# A minibinder at the strand and helix surface of HypA

The starting design is a 79-residue minibinder that lays its first strand alongside a strand of its target, the hydrogenase maturation factor HypA from Actinomycetota, and rests its sheet against a target helix.

Target sequence: MHELGLLRSVAEAVDTAAARAGAAGVQAVGLRVGTLSGVTPEALVGAWPIAVAGTAVAGARLELEVVPATVWCPACGSDQPIDEFFALTCPVCGTPTGTLTHGREFEVTWADLDLPGTTDAVTTDGEAERAAGDEAERAGAGRDPGPQ

Starting design: NKAEVFPDISASLGLSTDYGSQLLAEYDEERDVILLDINFFDKNDNRIAAELIEVPPGTTEEEIRQIHIEKYKEFLASQ

Backbone model:
Amino acid sequence: MHELGLLRSVAEAVDTAAARAGAAGVQAVGLRVGTLSGVTPEALVGAWPIAVAGTAVAGARLELEVVPATVWCPACGSDQPIDEFFALTCPVCGTPTGTLTHGREFEVTWADLDLPGTTDAVTTDGEAERAAGDEAERAGAGRDPGPQ
Amino acid sequence: NKAEVFPDISASLGLSTDYGSQLLAEYDEERDVILLDINFFDKNDNRIAAELIEVPPGTTEEEIRQIHIEKYKEFLASQ
């Protein structure tokens, strides 16, 4: 239930974004997941094909960015890492902290879209406001020199 | 044609508005630039504004996200 329902919401959000862009398909989805989000990366990867079946997102890769948990320590004046066992105390000074700054993320950050081809003669028929360029995403900015 | 969409940022910023925004980033190999097409929507999903920006190749996803946030805040302030 939990991971499947969450991932169906992800698929719906990506499907909406793809429709707005006029995409022909989705190649990959980027998802940020905090270590305190309540779901594991393994569960998400396992449920993903089921969640996207029958949608425009079907067949897309799921790429996870796991976000470590941190708390704000007012005594240290900084964010401090915590483990998943919820020691809401500063690991440096032991001060009780009540403010989690990271670790509960569950959000779509990007999706890789296939847009209609460049040899589309129809695009020369009735377009005016877009003559300067294709507003479709071309860059895959996260794909250029990114980590290999 | 491949493109990368950065979806509606309103929720991730905690901005509860009648508007939304979506950014499409695409690398133009011939001109060696990344094209950022930033679109703004009303509550009925109508596109009511757009901005096209060119950025250098090598601009990171995080930098693009920050540009999107700044442009959305500017748009909201103009409403």

All structures and binding outcomes described here are predictions, with no affinity measurements to support them.

Binder residues N1, A3 and V5 form backbone hydrogen bonds with target L115, L113 and A111, respectively, while binder E4 and E61 lie against target W110. At the target helix, binder V5 and Q22 meet A17, and binder L24 meets A21. Target R20 is flanked by binder Q22 and F41 and forms salt bridges with binder D8 and D45. Each design below is made from, and compared with, the best design so far.

## Around target R20

The mutation F41G, in the binder's third strand, greatly reduces predicted binding. The phenyl ring originally lies against target R20, and with glycine the complex cannot be modelled reliably. The ring probably both shelters the long arginine side chain and supports the binder's sheet, where glycine is a poor fit.

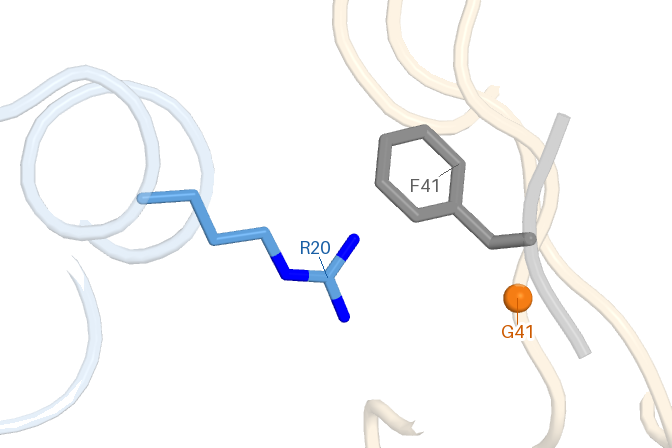
F41G beside target R20, with the old side chain in gray, the new residue in orange and the target in blue. Here and below, any dashes link polar atoms that lie close in one sampled model; a bond that most other predictions lack is treated as absent in the text.

With D8G, in the loop after the first strand, predicted affinity falls sharply. The carboxylate that pairs with target R20 is removed, and no dependable binding arrangement emerges. Lost charge pairing and a more flexible loop are both plausible causes.

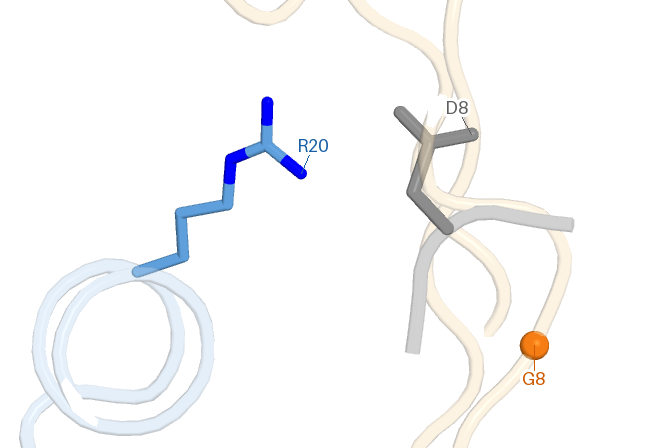
D8G near target R20, with the variant laid onto the earlier design's pose.

## Along the target strand and its surroundings

E61N, in the binder's second helix, leaves predicted binding essentially unchanged. Asparagine only grazes target W110, against which glutamate rested, and as the binder shifts, its E4 also leaves that ring. These particular contacts therefore seem dispensable.

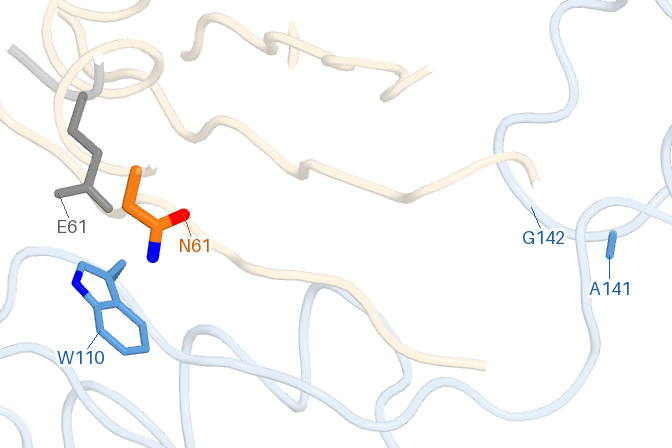
E61N with target W110, A141 and G142.

The second-strand mutation E26L is predicted to be tolerated, without benefit. Glutamate skims target L115, R138 and A139; leucine, in a shifted pose, skims only L115. A hydrophobic side chain here apparently buries too little surface to matter.

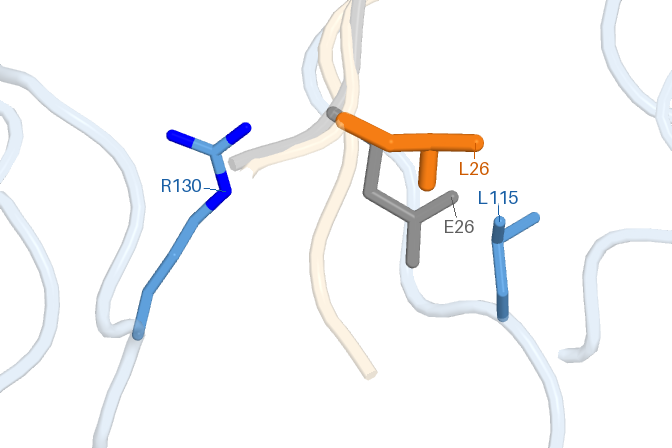
E26L with target L115 and R130, the old binder laid onto the new pose.

A design combining A3G in the first strand with D45L in a loop is expected to be a far weaker binder. Binder A3 normally pairs with the backbone of target L113 and sets its methyl group against L115, while binder D45 offsets the charge of target R20. The variant has no reliable placement. A looser strand, the missing salt bridge or both could be responsible, and the starting design remains the best so far.

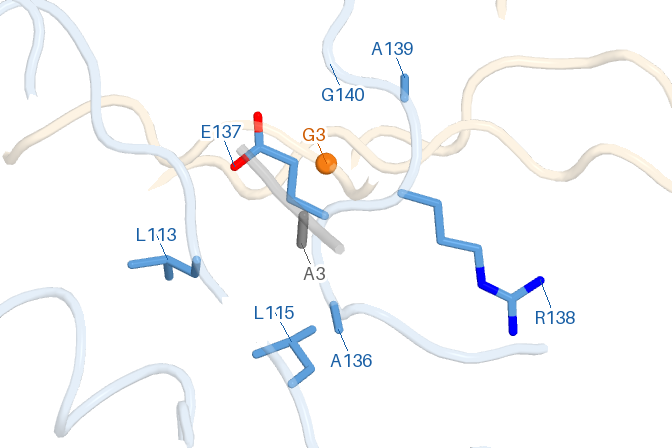
A3G with target L113, L115 and A136 to G140, the variant laid onto the earlier design's pose.

When G20S in the second strand accompanies E61D in the second helix, predicted binding is greatly improved. Serine forms a hydrogen bond to target R20 where glycine had no lasting contact, and the shorter aspartate gives up target W110. The binder also repositions, bringing its K2 into a salt bridge with target D114. Serine's hydroxyl and its greater suitability for a strand offer an attractive explanation, but neither mutation is tested alone. Both are carried forward.

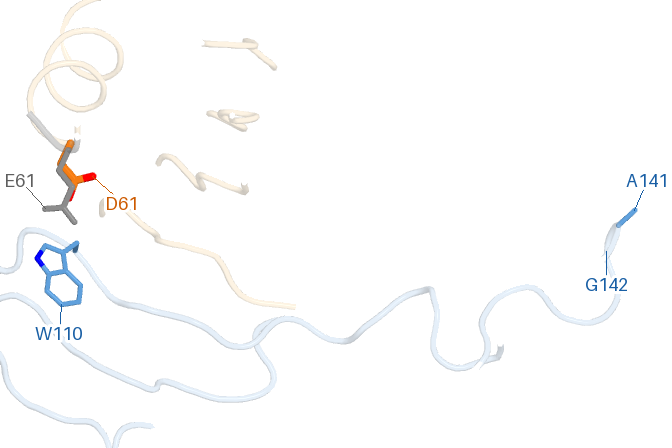
E61D with target W110, A141 and G142.

## The paired strands and the adjoining sheet

The predicted effect of N1L, at the binder's amino terminus, is strongly negative. Leucine keeps the backbone hydrogen bond to target L115 and adds packing against L115 and T118, but the pose moves and binder K2 loses its salt bridge with target D114. The added nonpolar contact may come at the cost of a more favorable alignment.

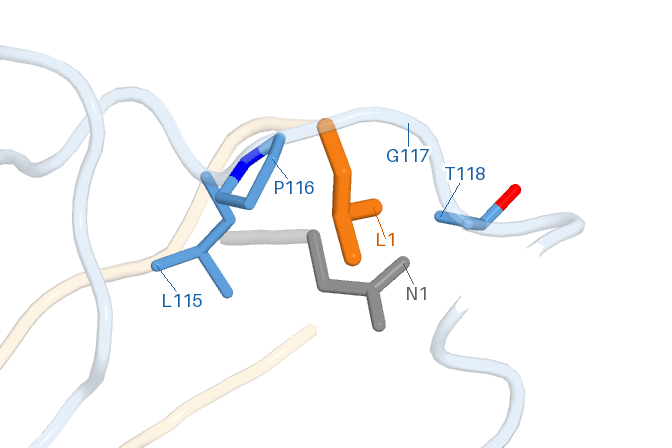
N1L with target L115, P116, G117 and T118.

Together, F6Y and P7I, where the first strand runs into a loop, are predicted to be severely damaging. Tyrosine lies against target W110, whereas phenylalanine only brushed T109. Isoleucine keeps proline's contact with target V108, reaches A17 and replaces packing on T109 with a backbone hydrogen bond, plausibly through the amide hydrogen that proline lacks. In the altered pose, binder S12 also meets target E107. These contacts do not explain the loss, although proline's rigidity may matter to the loop.

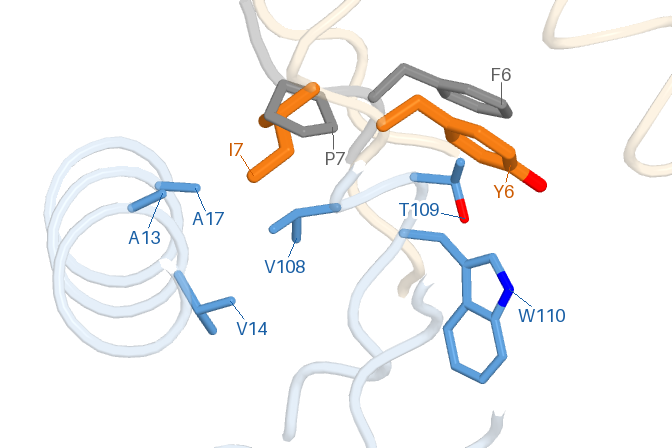
F6Y and P7I with target A13, V14, A17, V108, T109 and W110.

S21A, in the second strand, makes no appreciable difference to predicted affinity. Serine has only a glancing contact with target R20, and alanine has no persistent partner, so this hydroxyl appears to contribute little.

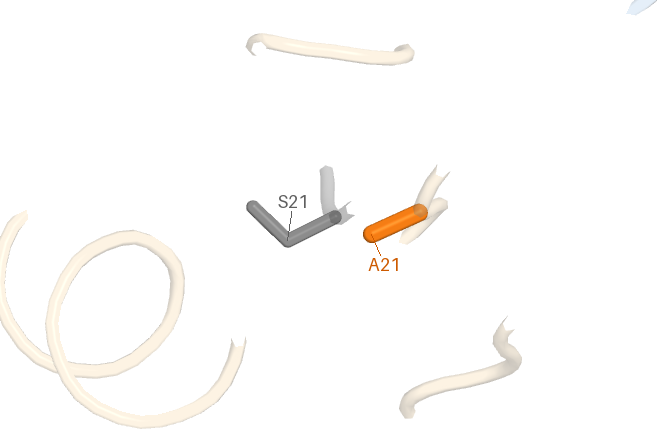
S21A, with no target residue close enough to be drawn.

With the first-strand charge reversal E4R, predicted affinity rises. Glutamate packs against target W110 but puts a negative charge near target D112. Arginine preserves the packing and forms a salt bridge with D112, so the gain probably comes from turning repulsion into attraction. E4R joins G20S and E61D in the best design so far.

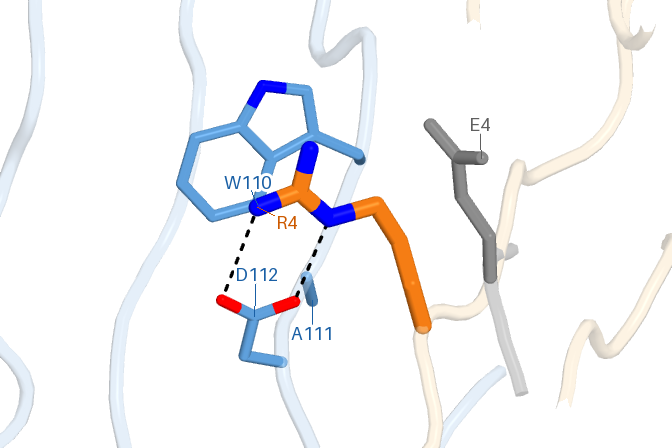
E4R with target W110, A111 and D112.

## The helix face and the rim of the interface

Pairing Q22F in the second strand with the loop mutation D45G reduces predicted binding. Phenylalanine still lies against target R20, but loses glutamine's packing on target A17 and its hydrogen bond to that residue's backbone. Glycine, meanwhile, leaves only a faint contact in place of the salt bridge to R20. Either polar interaction could account for the decline.

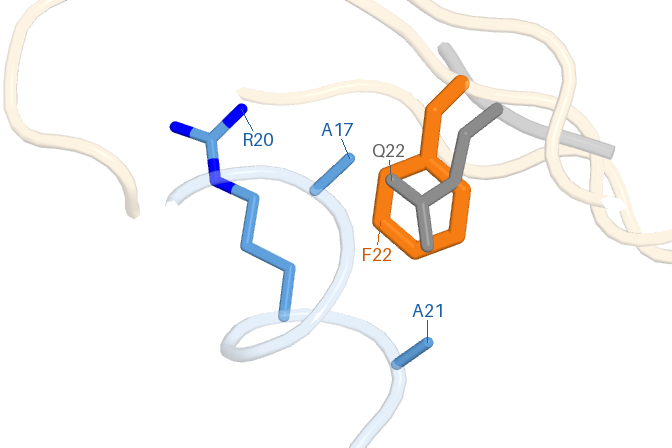
Q22F with target A17, R20 and A21.

D28N, further along the second strand, is predicted to be neutral. Neither aspartate nor asparagine holds a steady contact with the target, which suggests that the interface is indifferent to this charge.

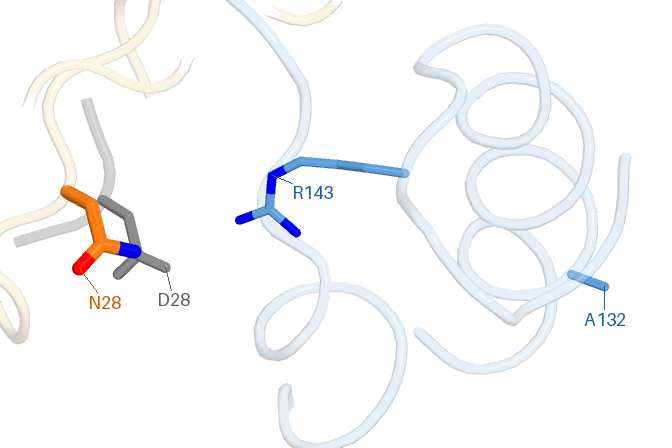
D28N with target A132 and R143.

After S12K, in the binder's first helix, predicted affinity stays about level. Serine scarcely reaches target E107, whereas lysine, with the pose adjusted, packs against it and forms a salt bridge. Lysine also approaches the positive charge of target R32, and the attraction and repulsion may cancel.

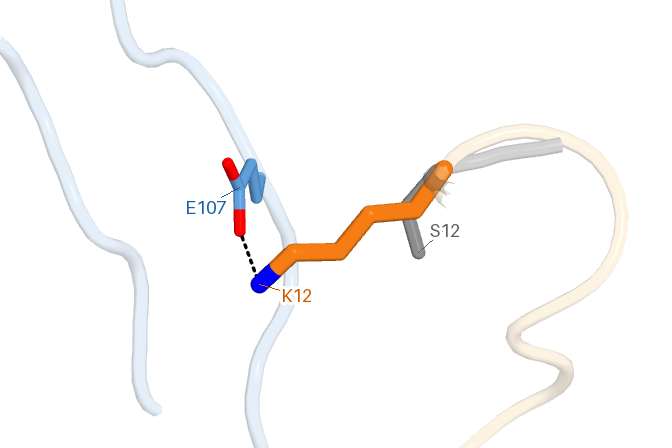
S12K with target E107, the old binder laid onto the new pose.

The fourth-strand mutation L52Y gives a design expected to bind about as well as the best so far. Leucine has no stable target contact, while tyrosine rests on target R138 in a shifted complex. That arginine belongs to the target's polar, probably mobile tail, where extra packing may be worth little.

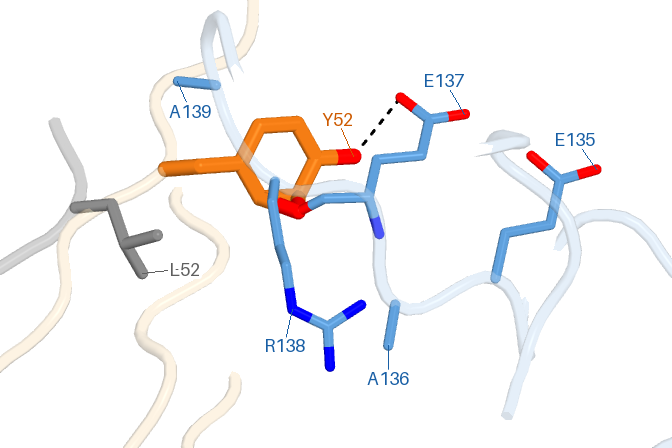
L52Y with target E135, A136, E137, R138 and A139.

## Packing across the binder's sheet

Introducing N1V and V5Y together in the first strand has a negative predicted effect. Both positions keep their backbone hydrogen bonds, the new valine touches target G117, and tyrosine meets target A17, A111 and L113 just as V5 did. The losses appear elsewhere as the binder moves: its F6 leaves target W110, its P7 leaves target V108, and its Q22 no longer hydrogen bonds to target A17. The bulky tyrosine may wedge the surfaces apart, but the result for N1L suggests that position 1 could also contribute.

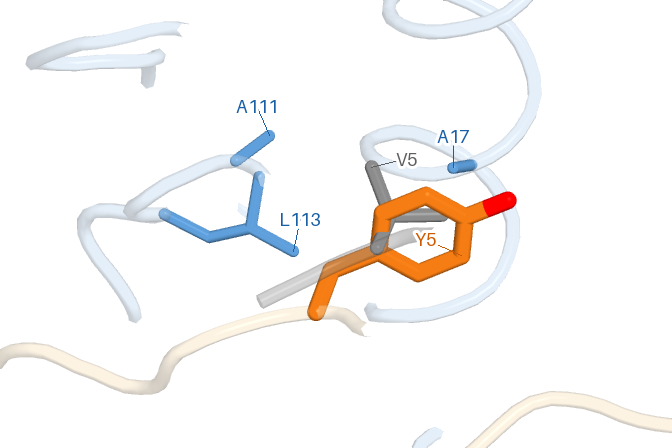
V5Y with target A17, A111 and L113.

L24V and L35F, in the second and third strands, are jointly predicted to be tolerated, with no clear gain. The pose shifts, and leucine's packing on target A21 gives way to light valine contacts with A21 and L115. Position 35, previously without a regular partner, just reaches target R143. Close packing on A21 may be unnecessary, although compensation between the mutations cannot be excluded.

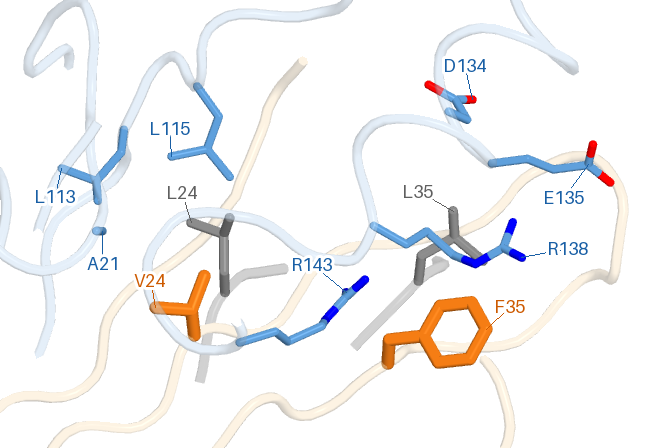
L24V and L35F with target A21, L113, L115, D134, E135, R138 and R143.

With F41Y in the third strand and L52M in the fourth, predicted binding is largely unchanged. Despite some movement of the binder, tyrosine lies against target R20 as phenylalanine did, and methionine, like leucine, makes no sustained target contact. Set beside F41G, this suggests that the ring is the useful feature at position 41.

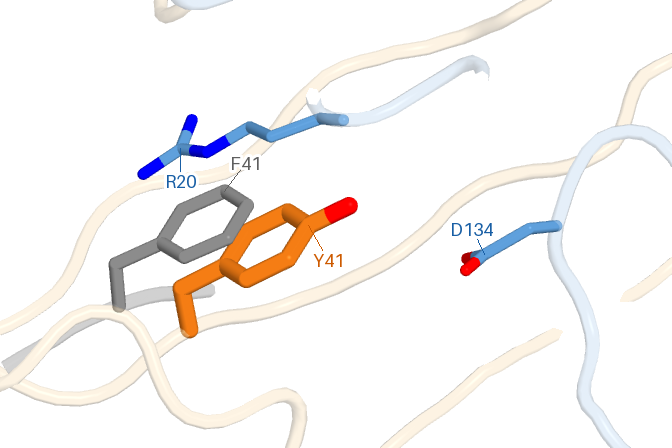
F41Y with target R20 and D134.

## The interface as a whole

The best design overall carries E4R, G20S and E61D. It is expected to be a far stronger binder than the starting design, and its interface is modelled with confidence.

Final design: NKARVFPDISASLGLSTDYSSQLLAEYDEERDVILLDINFFDKNDNRIAAELIEVPPGTTDEEIRQIHIEKYKEFLASQ

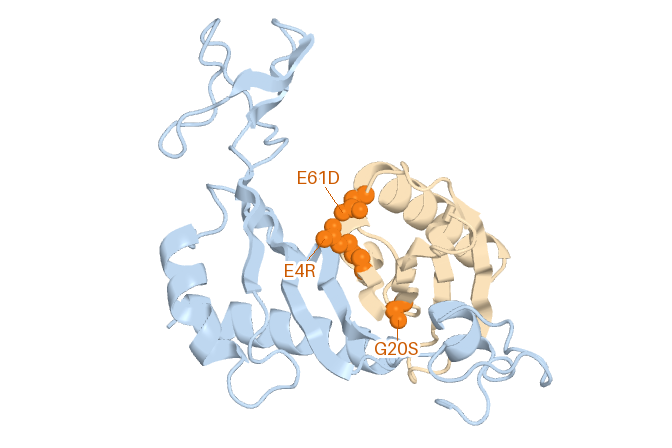
The whole final complex, with the target in pale blue, the binder in pale orange and the side chains that differ from the start as orange spheres.

The predictions favor a binder that pairs with the target strand through backbone hydrogen bonds at binder positions 1, 3 and 5, and meets its acidic side chains with positive ones: binder R4 opposite target D112, and binder K2 opposite target D114. Nonpolar packing comes from the compact binder residues A3 and V5, with binder F6 against target W110 and binder P7 against target V108.

At the helix, they favor surrounding target R20 with an aromatic ring at binder position 41, a small hydrogen-bonding side chain at 20 and a carboxylate at 45, while binder Q22 bonds to the backbone of target A17. The evidence for S20, Q22 and D45 comes from paired mutations and is correspondingly less certain. Binder D8 is also worth retaining, although its original salt bridge is not among the final contacts.

The changes to avoid, on these predictions, are glycine at binder positions 8 and 41, leucine at 1 and a negative charge at 4. The paired mutations also argue for caution in removing the side chains of A3 or D45, enlarging V5, or replacing P7 or Q22. New contacts at the rim or with the target's tail bring no clear predicted benefit, so the priority is to preserve the strand pairing, match its charges and keep target R20 enclosed.